Designing a minibinder against a Thermoprotei tRNA methyltransferase

The target was tRNA (pseudouridine(54)-N(1))-methyltransferase from Thermoprotei, possibly a single domain of the enzyme. The binder was a helical protein of 66 residues.

Target sequence: MRYIVLVVDNIGFFIDRTSVLSRCVSAAIFLSHNLRGDVIFRIFVRDGEYLITFKPTSLRNVRADEQSMGGILKKAYKAMARSIVKTKKIHHGVVLARKSFIAALKRPPETLLLYEASNGKDLRNIKLSGKYNNILYVLSSNLKYTSFEVEYFISHDFIPISVSVSPVSIDARIVLFNNEMDRRGI

Starting binder sequence: MSVDEILKKAEKAIKENDDEKAFEFFKELVKQFKDSPNFLGYRLRAIDVVSKYFPKYDLLVKVTQL

In silico complex, binder last:
């Protein structure tokens, strides 16, 4: 399983950067004719501590187009703007909940822990053990992390990595992450 | 040209190890279809074509920026 966690500052990202988020969802869980059944995509919103989870195996009637994804993302925005407390099904396979940063990074045992850092090692050059059946990959929208988040990464032995030596958008970073995992057969 | 024809030509160029020619076809895809309501899907298909050829990392990076 691949767990991809995108960290954003606030709910405004869902309205102001809808196109970027649509590309992130597409990069994480879509192939041209299929879904990536082995990926769970999560968006963690720092302000308000919201978590939006996309489970491809539960997704129905969803196309990899901006209108379809944009509608789902706007629905999540409206629910967060109403300061919901209860877990809410935004769409089949898309769930909004209140979760802490730590809870947003929930993973099974024996998960390889990675985060995208501007000074991280090139992922293509990192020797990854074949012992891990699961990978957790965390990236923030601007590659910046709070001191709490950095301390969590350090104390839990997260490996700082980079998927690209060139500056690229966050949706491109998700593409490159999945491509490298595909190349390695993970 | 249709999306299918552009992508077939781009893939042929990749198989011929002509990444510059392949990238020109991917740029043509964007030029013709960037305003289509289906463009996100077309872009995904382009990425999938390149992703099948794992030594083509630099081409993939360039295509993701389109």

The site had two neighboring parts. One included the target's helical Ser22, Arg23 and Ser26, with loops at Phe30 to Ser32 and Ala64 to Asp65. The other centered on a target helix presenting Asp171, Ala172, Val175, Leu176, Asn179, Asp182 and Arg183, flanked by Arg124, Val163 and Val168. The starting binder met this surface with its third and fourth helices and the loop between them.

All structures and binding outcomes here were computed, with no affinity measurements behind them. Each trial swapped binder residues in the baseline, the best design up to that point, and was compared with it.

Trial 1 paired Tyr57→Phe with Leu60→Lys, which likely disfavored complex formation strongly. In the baseline's fourth helix, Tyr57 lay against the target's Arg124 and Leu176 and hydrogen-bonded to its Val163 backbone, while Leu60 touched target Leu176 and Asn179. The variant could not be placed reliably. Phenylalanine lacks the hydroxyl, and lysine brings charge to a partly nonpolar patch, so either swap could have been responsible.

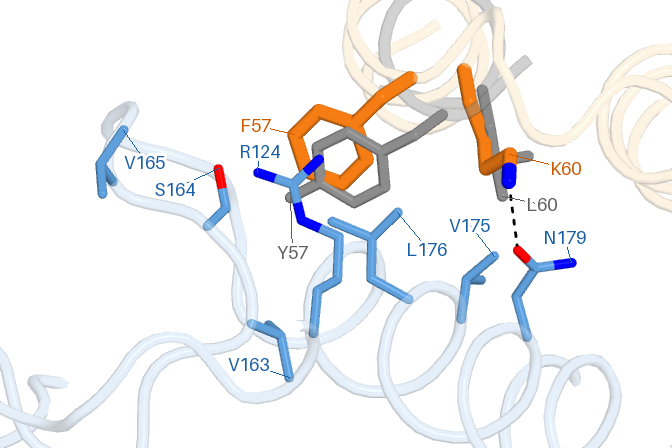
Tyr57→Phe and Leu60→Lys near target Arg124, Val163 and Leu176, with old side chains gray, new ones orange and target residues blue. Throughout, dashed lines are the polar contacts of just the one model drawn; the text goes by what most predictions agree on, which may be fewer bonds.

Trial 2 made Phe25→Leu, and the modelled interaction kept about the strength of the baseline. Neither side chain at this position in the binder's second helix made lasting contact with the target, which probably explains the indifference. Phe25 was retained.

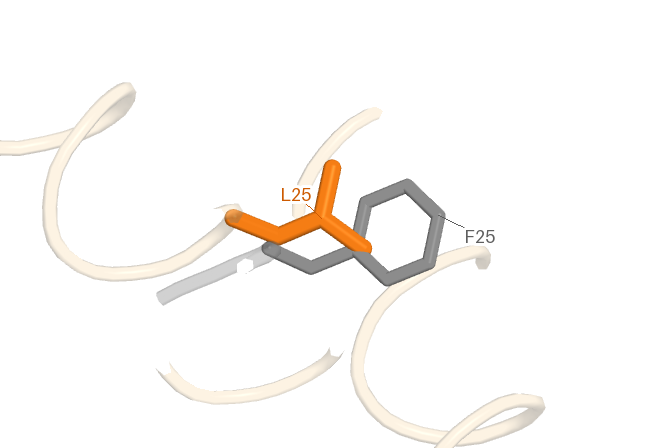
Phe25→Leu, with no target residue near enough to draw.

Trial 3 tried Phe54→Tyr with Thr64→Phe, and the predicted outcome was a large loss of affinity. The binder's loop residue Phe54 had rested on target Asn179, Asp182 and Arg183, and its fourth-helix Thr64 on target Ala172 and Val175. No dependable pose emerged. Both swaps added bulk, especially the new ring at 64, so crowding was one possible cause.

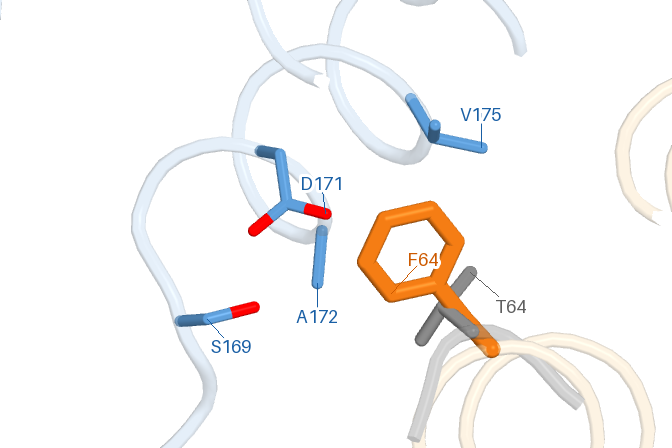
Thr64→Phe beside target Asp171, Ala172 and Val175.

Trial 4 made Tyr57→Arg alone, which likely favored complex formation. Arginine kept the hydrogen bond to the target's Val163 backbone and the packing against its Arg124, but gave up contact with its Leu176 and brought two positive charges close together. Arginines can stack despite their charge, and the long side chain offers several hydrogen-bond donors, but the contacts did not clearly explain the gain. This variant became the baseline.

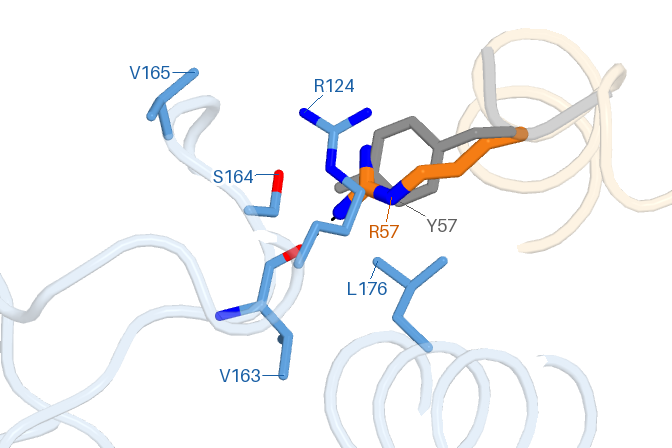
Tyr57→Arg among target Arg124, Val163 and Leu176.

Trial 5 made Phe54→Val, and the computed interaction lost much of the baseline's strength. Phenylalanine now spanned the target's Asp182 and Arg183, whereas valine reached only Arg183. Binder Leu60 also lost a contact with target Val175, although binder Leu40 gained target Ser26 and binder Arg57 gained target Leu176. The short, branched valine probably could not replace the ring's broad packing surface.

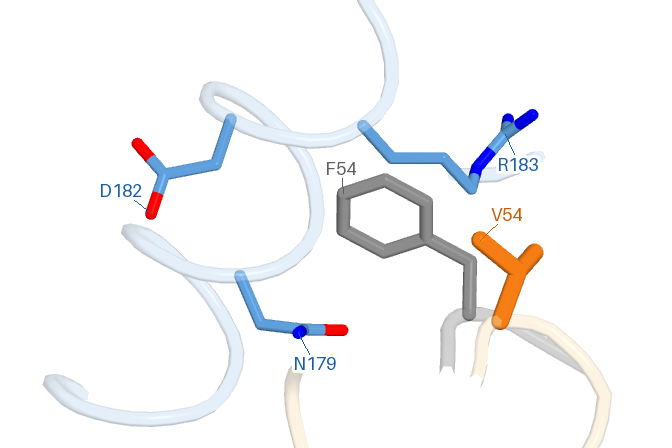
Phe54→Val next to target Asn179, Asp182 and Arg183.

Trial 6 combined Arg43→Lys and Leu60→Asn, for which the prediction was a steep drop in affinity. From the binder's third helix, Arg43 had formed a salt bridge with target Asp171 while lying against the like-charged target Arg23. Binder Leu60 had covered target Val175, Leu176 and Asn179. The variant's placement was uncertain. Lysine keeps the charge but lacks arginine's flat, forked tip, and asparagine offers little nonpolar surface, so both swaps were suspects.

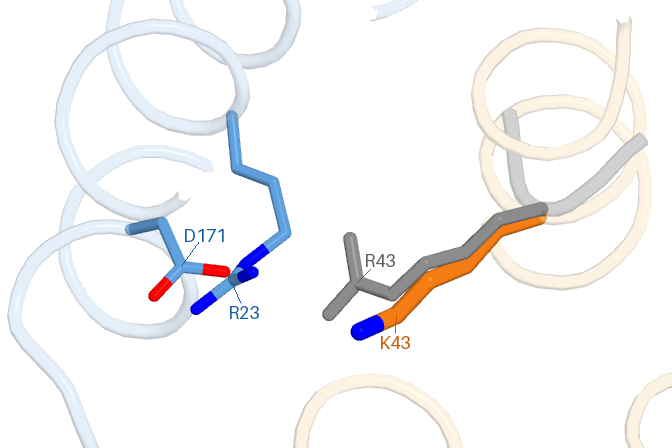
Arg43→Lys with target Arg23 and Asp171.

Trial 7 joined Phe54→Met to Arg57→Lys, which was expected to work heavily against complex formation. No reliable complex was modelled. The swaps removed the ring that lay on the target's Asp182 and Arg183 and the arginine that bonded to its Val163 backbone. Keeping nonpolar character at 54 and positive charge at 57 was apparently not enough in combination.

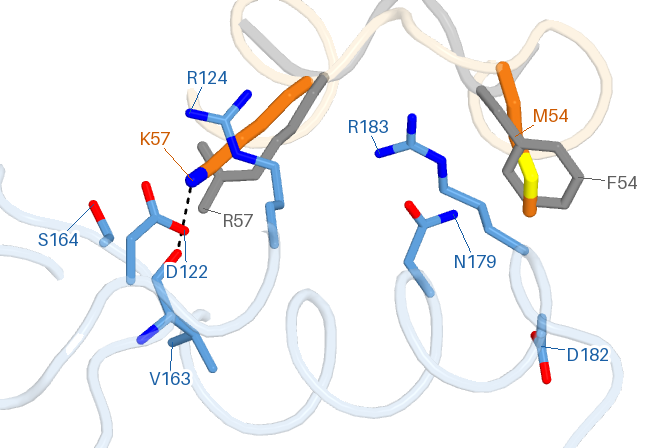
Phe54→Met and Arg57→Lys near target Arg124, Val163, Asp182 and Arg183.

Trial 8 tested Ile47→Thr with Arg57→Met, and the predicted interaction was far weaker than the baseline's. Ile47, in the binder's third helix, had packed against target Val175, and threonine is smaller and more polar. Methionine has no side-chain donor for the backbone of target Val163. Either loss might have mattered, but the variant gave no trustworthy pose to inspect.

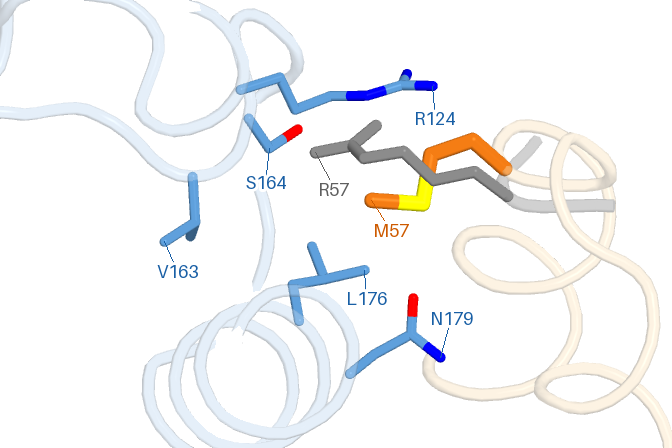
Arg57→Met near target Arg124, Val163 and Leu176.

Trial 9 introduced Leu60→Glu and Val61→Lys, with a large loss of affinity as the predicted outcome. Both original residues touched the target's Leu176, and Leu60 also reached its Val175 and Asn179. The variant found no convincing position on the target. Burying two charged groups against this mostly nonpolar patch would probably cost them their hydration with little in return.

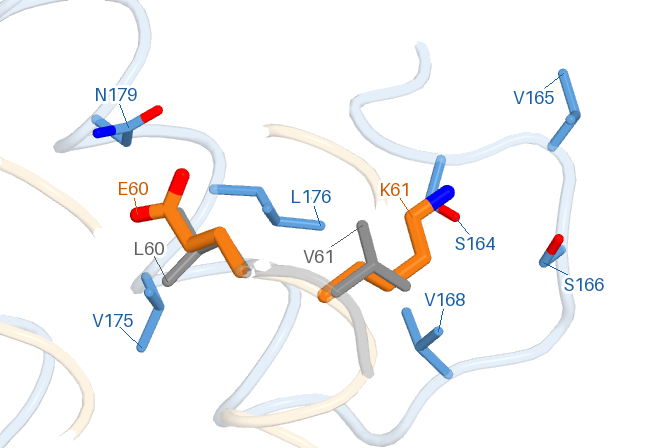
Leu60→Glu and Val61→Lys laid onto the baseline's pose, near target Val168, Val175 and Leu176.

Trial 10 paired Arg45→Phe with Leu60→Met, which likely disfavored complex formation by a wide margin. The binder's third-helix Arg45 had leaned on target Ser32, and the swap put an uncharged ring there. Methionine kept position 60 nonpolar for target Val175 and Leu176, though with a more flexible shape. Without a credible pose, the loss could not be traced to either.

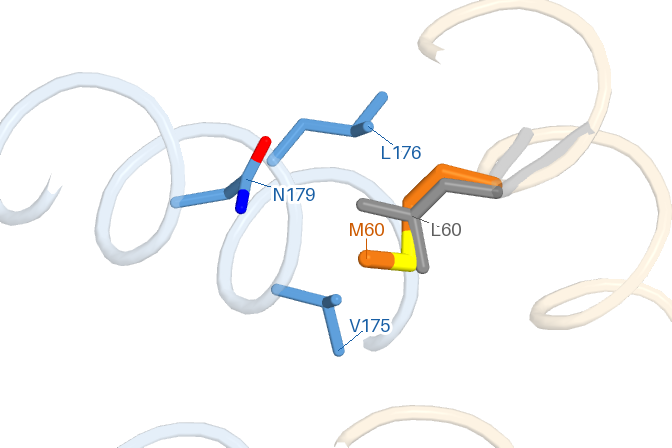
Leu60→Met over target Val175, Leu176 and Asn179.

Trial 11 made Leu44→Ile and Thr64→Leu, and the modelled interaction gained strength over the baseline. In the binder's third helix, Leu44 had touched target Phe30, Leu31 and Ser32; isoleucine kept Leu31 and traded the others for target Ser26 and Ala64. Binder Leu64 kept threonine's contacts with target Ala172 and Val175 and added Leu176. Closer nonpolar packing was a plausible reason, though neither swap was tested alone. Both were carried forward.

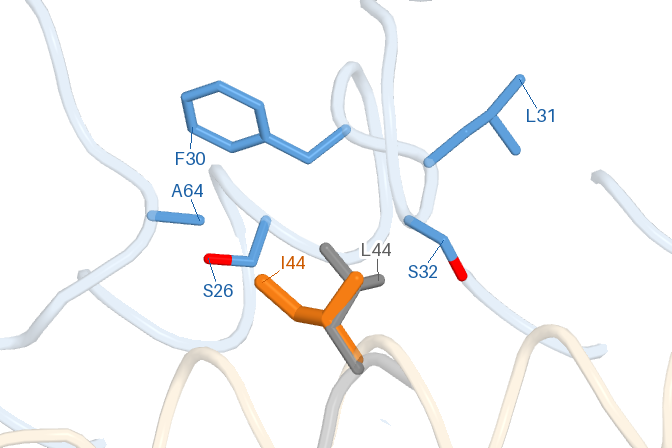
Leu44→Ile among target Ser26, Phe30, Leu31, Ser32 and Ala64.

Trial 12 tried Leu40→Tyr with Arg43→Ala, and the computed result was a major loss of affinity. Leu40, in the binder's third helix, had nestled among target Ser22, Arg23, Ala64 and Asp65, where tyrosine may have been too large. Alanine could not supply the salt bridge to target Asp171. The binding pose was unresolved, so both explanations remained inferences.

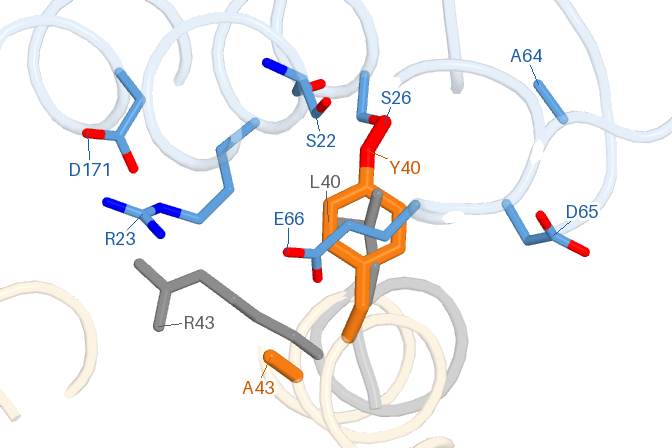
Leu40→Tyr and Arg43→Ala near target Ser22, Arg23, Asp65 and Asp171.

Trial 13 combined Pro37→Lys and Val61→Ile, which likely favored complex formation. The binder's loop position 37 only grazed target Asp65 and Glu66 before and after, and position 61 stayed against target Leu176. These unchanged contacts did not explain the gain. Lysine may have been drawn to the acidic pair, or isoleucine's extra carbon may have filled space. Both swaps entered the baseline.

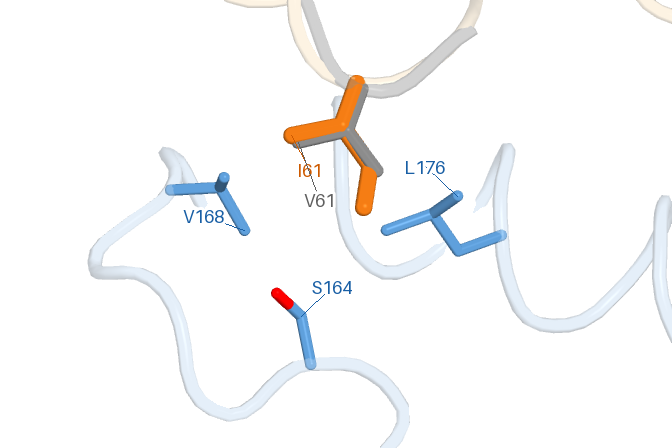
Val61→Ile near target Ser164, Val168 and Leu176.

Trial 14 made Lys37→Glu and Asp48→Glu, and the predicted interaction fell far below the baseline's strength. Asp48, in the binder's third helix, had hydrogen-bonded to both the side chain and the backbone of target Ser32. The longer glutamate kept the side-chain bond and the packing but lost the backbone bond. Binder Glu37 brushed target Asp65, Glu66 and Gln67, putting negative charge near two acids. Poorer geometry and repulsion could each have contributed.

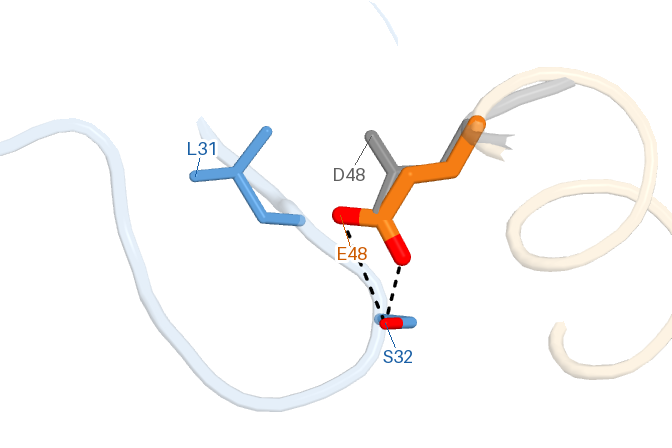
Asp48→Glu beside target Leu31 and Ser32.

Trial 15 paired Arg43→Gln with Arg45→Tyr, and the predicted outcome was a sharp decline in affinity. Glutamine lost the salt bridge to the target's Asp171 and scarcely reached its Arg23. Tyrosine kept contact with target Ser32 and added His33, while binder Gln65 lost target Val168. The missing salt bridge was a plausible cause, consistent with the other replacements at 43, although each came with a second swap.

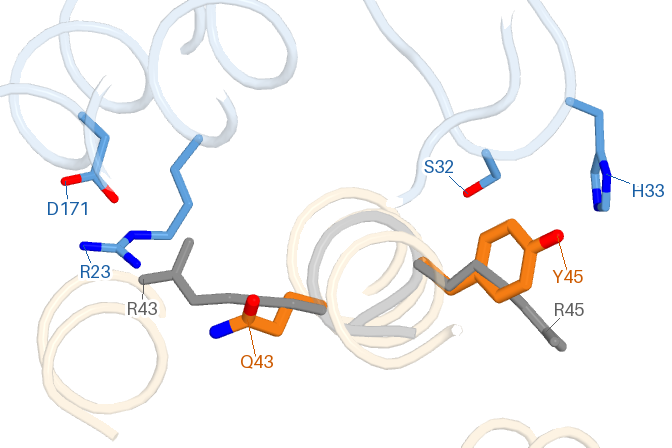
Arg43→Gln and Arg45→Tyr with target Arg23, Ser32, His33 and Asp171.

Trial 16 tested Ile44→Leu with Asp48→Pro, which likely disfavored complex formation severely. The restored leucine kept target Ala64 but moved from target Ser26 and Leu31 to Ser32 and His33. Proline still touched target Ser32 but made neither hydrogen bond. Binder Gly41 lost its backbone bond to target Ala64, and binder Arg43 and Leu60 lost packing on target Arg23 and Val175, respectively, while binder Leu40 gained target Glu66. Proline tends to distort helices, which might explain such widespread changes.

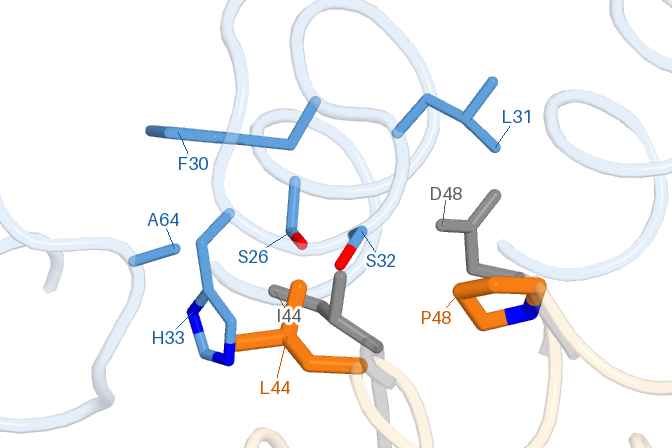
Ile44→Leu and Asp48→Pro near target Ser26, Leu31, Ser32 and Ala64.

Trial 17 introduced Ser51→Lys and Arg57→Asn, and the modelled interaction lost considerable strength against the baseline. The binder's third-helix Ser51 had made a backbone hydrogen bond with target Asn179. Lysine packed there instead and formed a salt bridge with target Asp182, but also approached the positive target Arg36. The short asparagine still touched target Arg124 but lost the bond to target Val163. Binder Asp48, Phe54 and Leu60 each shed a packing contact, while Leu40 gained one. The new salt bridge apparently could not offset these losses.

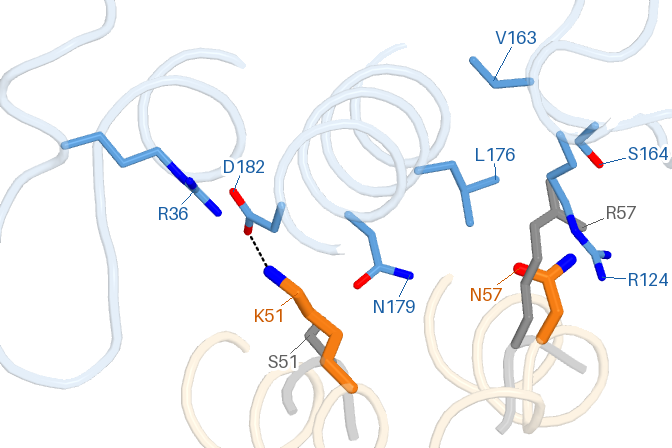
Ser51→Lys and Arg57→Asn near target Arg36, Arg124, Val163, Asn179 and Asp182.

Trial 18 combined Ile44→Phe and Leu64→Met, for which the prediction was a large loss of affinity. The variant had no well-defined pose. A ring may have overfilled the space that isoleucine occupied among target Ser26, Leu31 and Ala64, or methionine may have fitted target Ala172, Val175 and Leu176 less well than leucine.

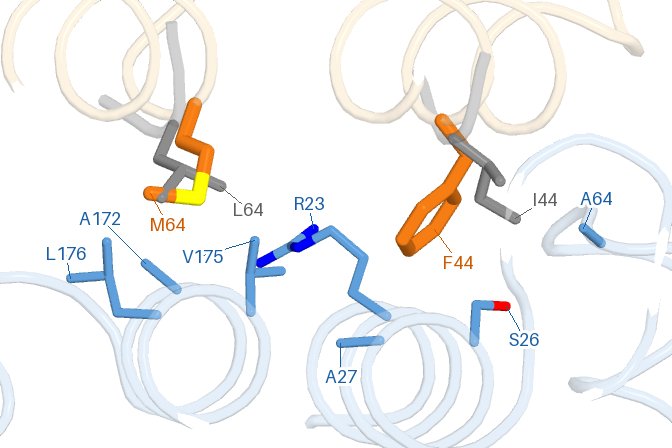
Ile44→Phe and Leu64→Met near target Ser26, Ala64, Ala172 and Leu176.

The best design overall came from trial 13 and carried Pro37→Lys, Leu44→Ile, Tyr57→Arg, Val61→Ile and Thr64→Leu. It was predicted to bind far better than the starting design, and its interface was modelled with confidence.

Final binder sequence: MSVDEILKKAEKAIKENDDEKAFEFFKELVKQFKDSKNFLGYRIRAIDVVSKYFPKRDLLIKVLQL

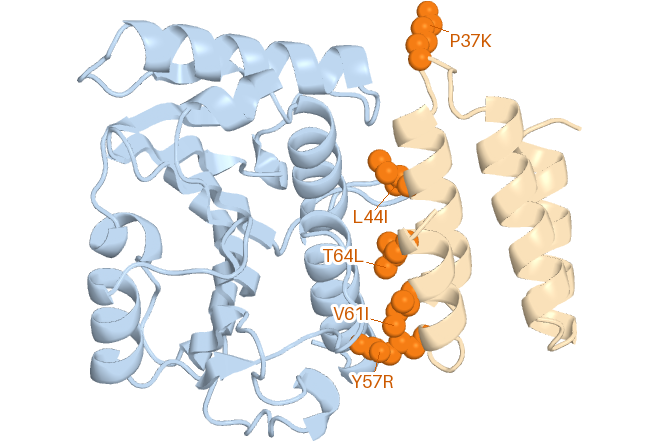
The final complex, with the target pale blue, the binder pale orange and side chains that differ from the start as orange spheres.

The predictions favored medium-sized aliphatic side chains across the interface. Binder Ile47, Leu60, Ile61 and Leu64 covered the target's nonpolar patch at Ala172, Val175 and Leu176, while binder Leu40 and Ile44 fitted between the target's Ser22 to Ser26 stretch and its Ala64 loop. Binder position 54 favored phenylalanine against target Asp182 and Arg183.

Around this packing, the favored polar contacts were binder Arg43 to target Asp171, binder Asp48 to target Ser32, and binder Arg57 to the backbone of target Val163. Binder Gly41 and Ser51 added backbone bonds with target Ala64 and Asn179, and binder Lys37 sat near the target's acidic Asp65 and Glu66.

Most swaps came in pairs, so the cautions were tentative, with valine at binder position 54 the only one isolated. The predictions went against designs with charged or polar residues at binder positions 47, 60 or 61, aromatic rings at 40, 44, 45 or 64, an acid at 37, or any tested replacement for Arg43, Asp48 or Arg57, even a chemically similar one.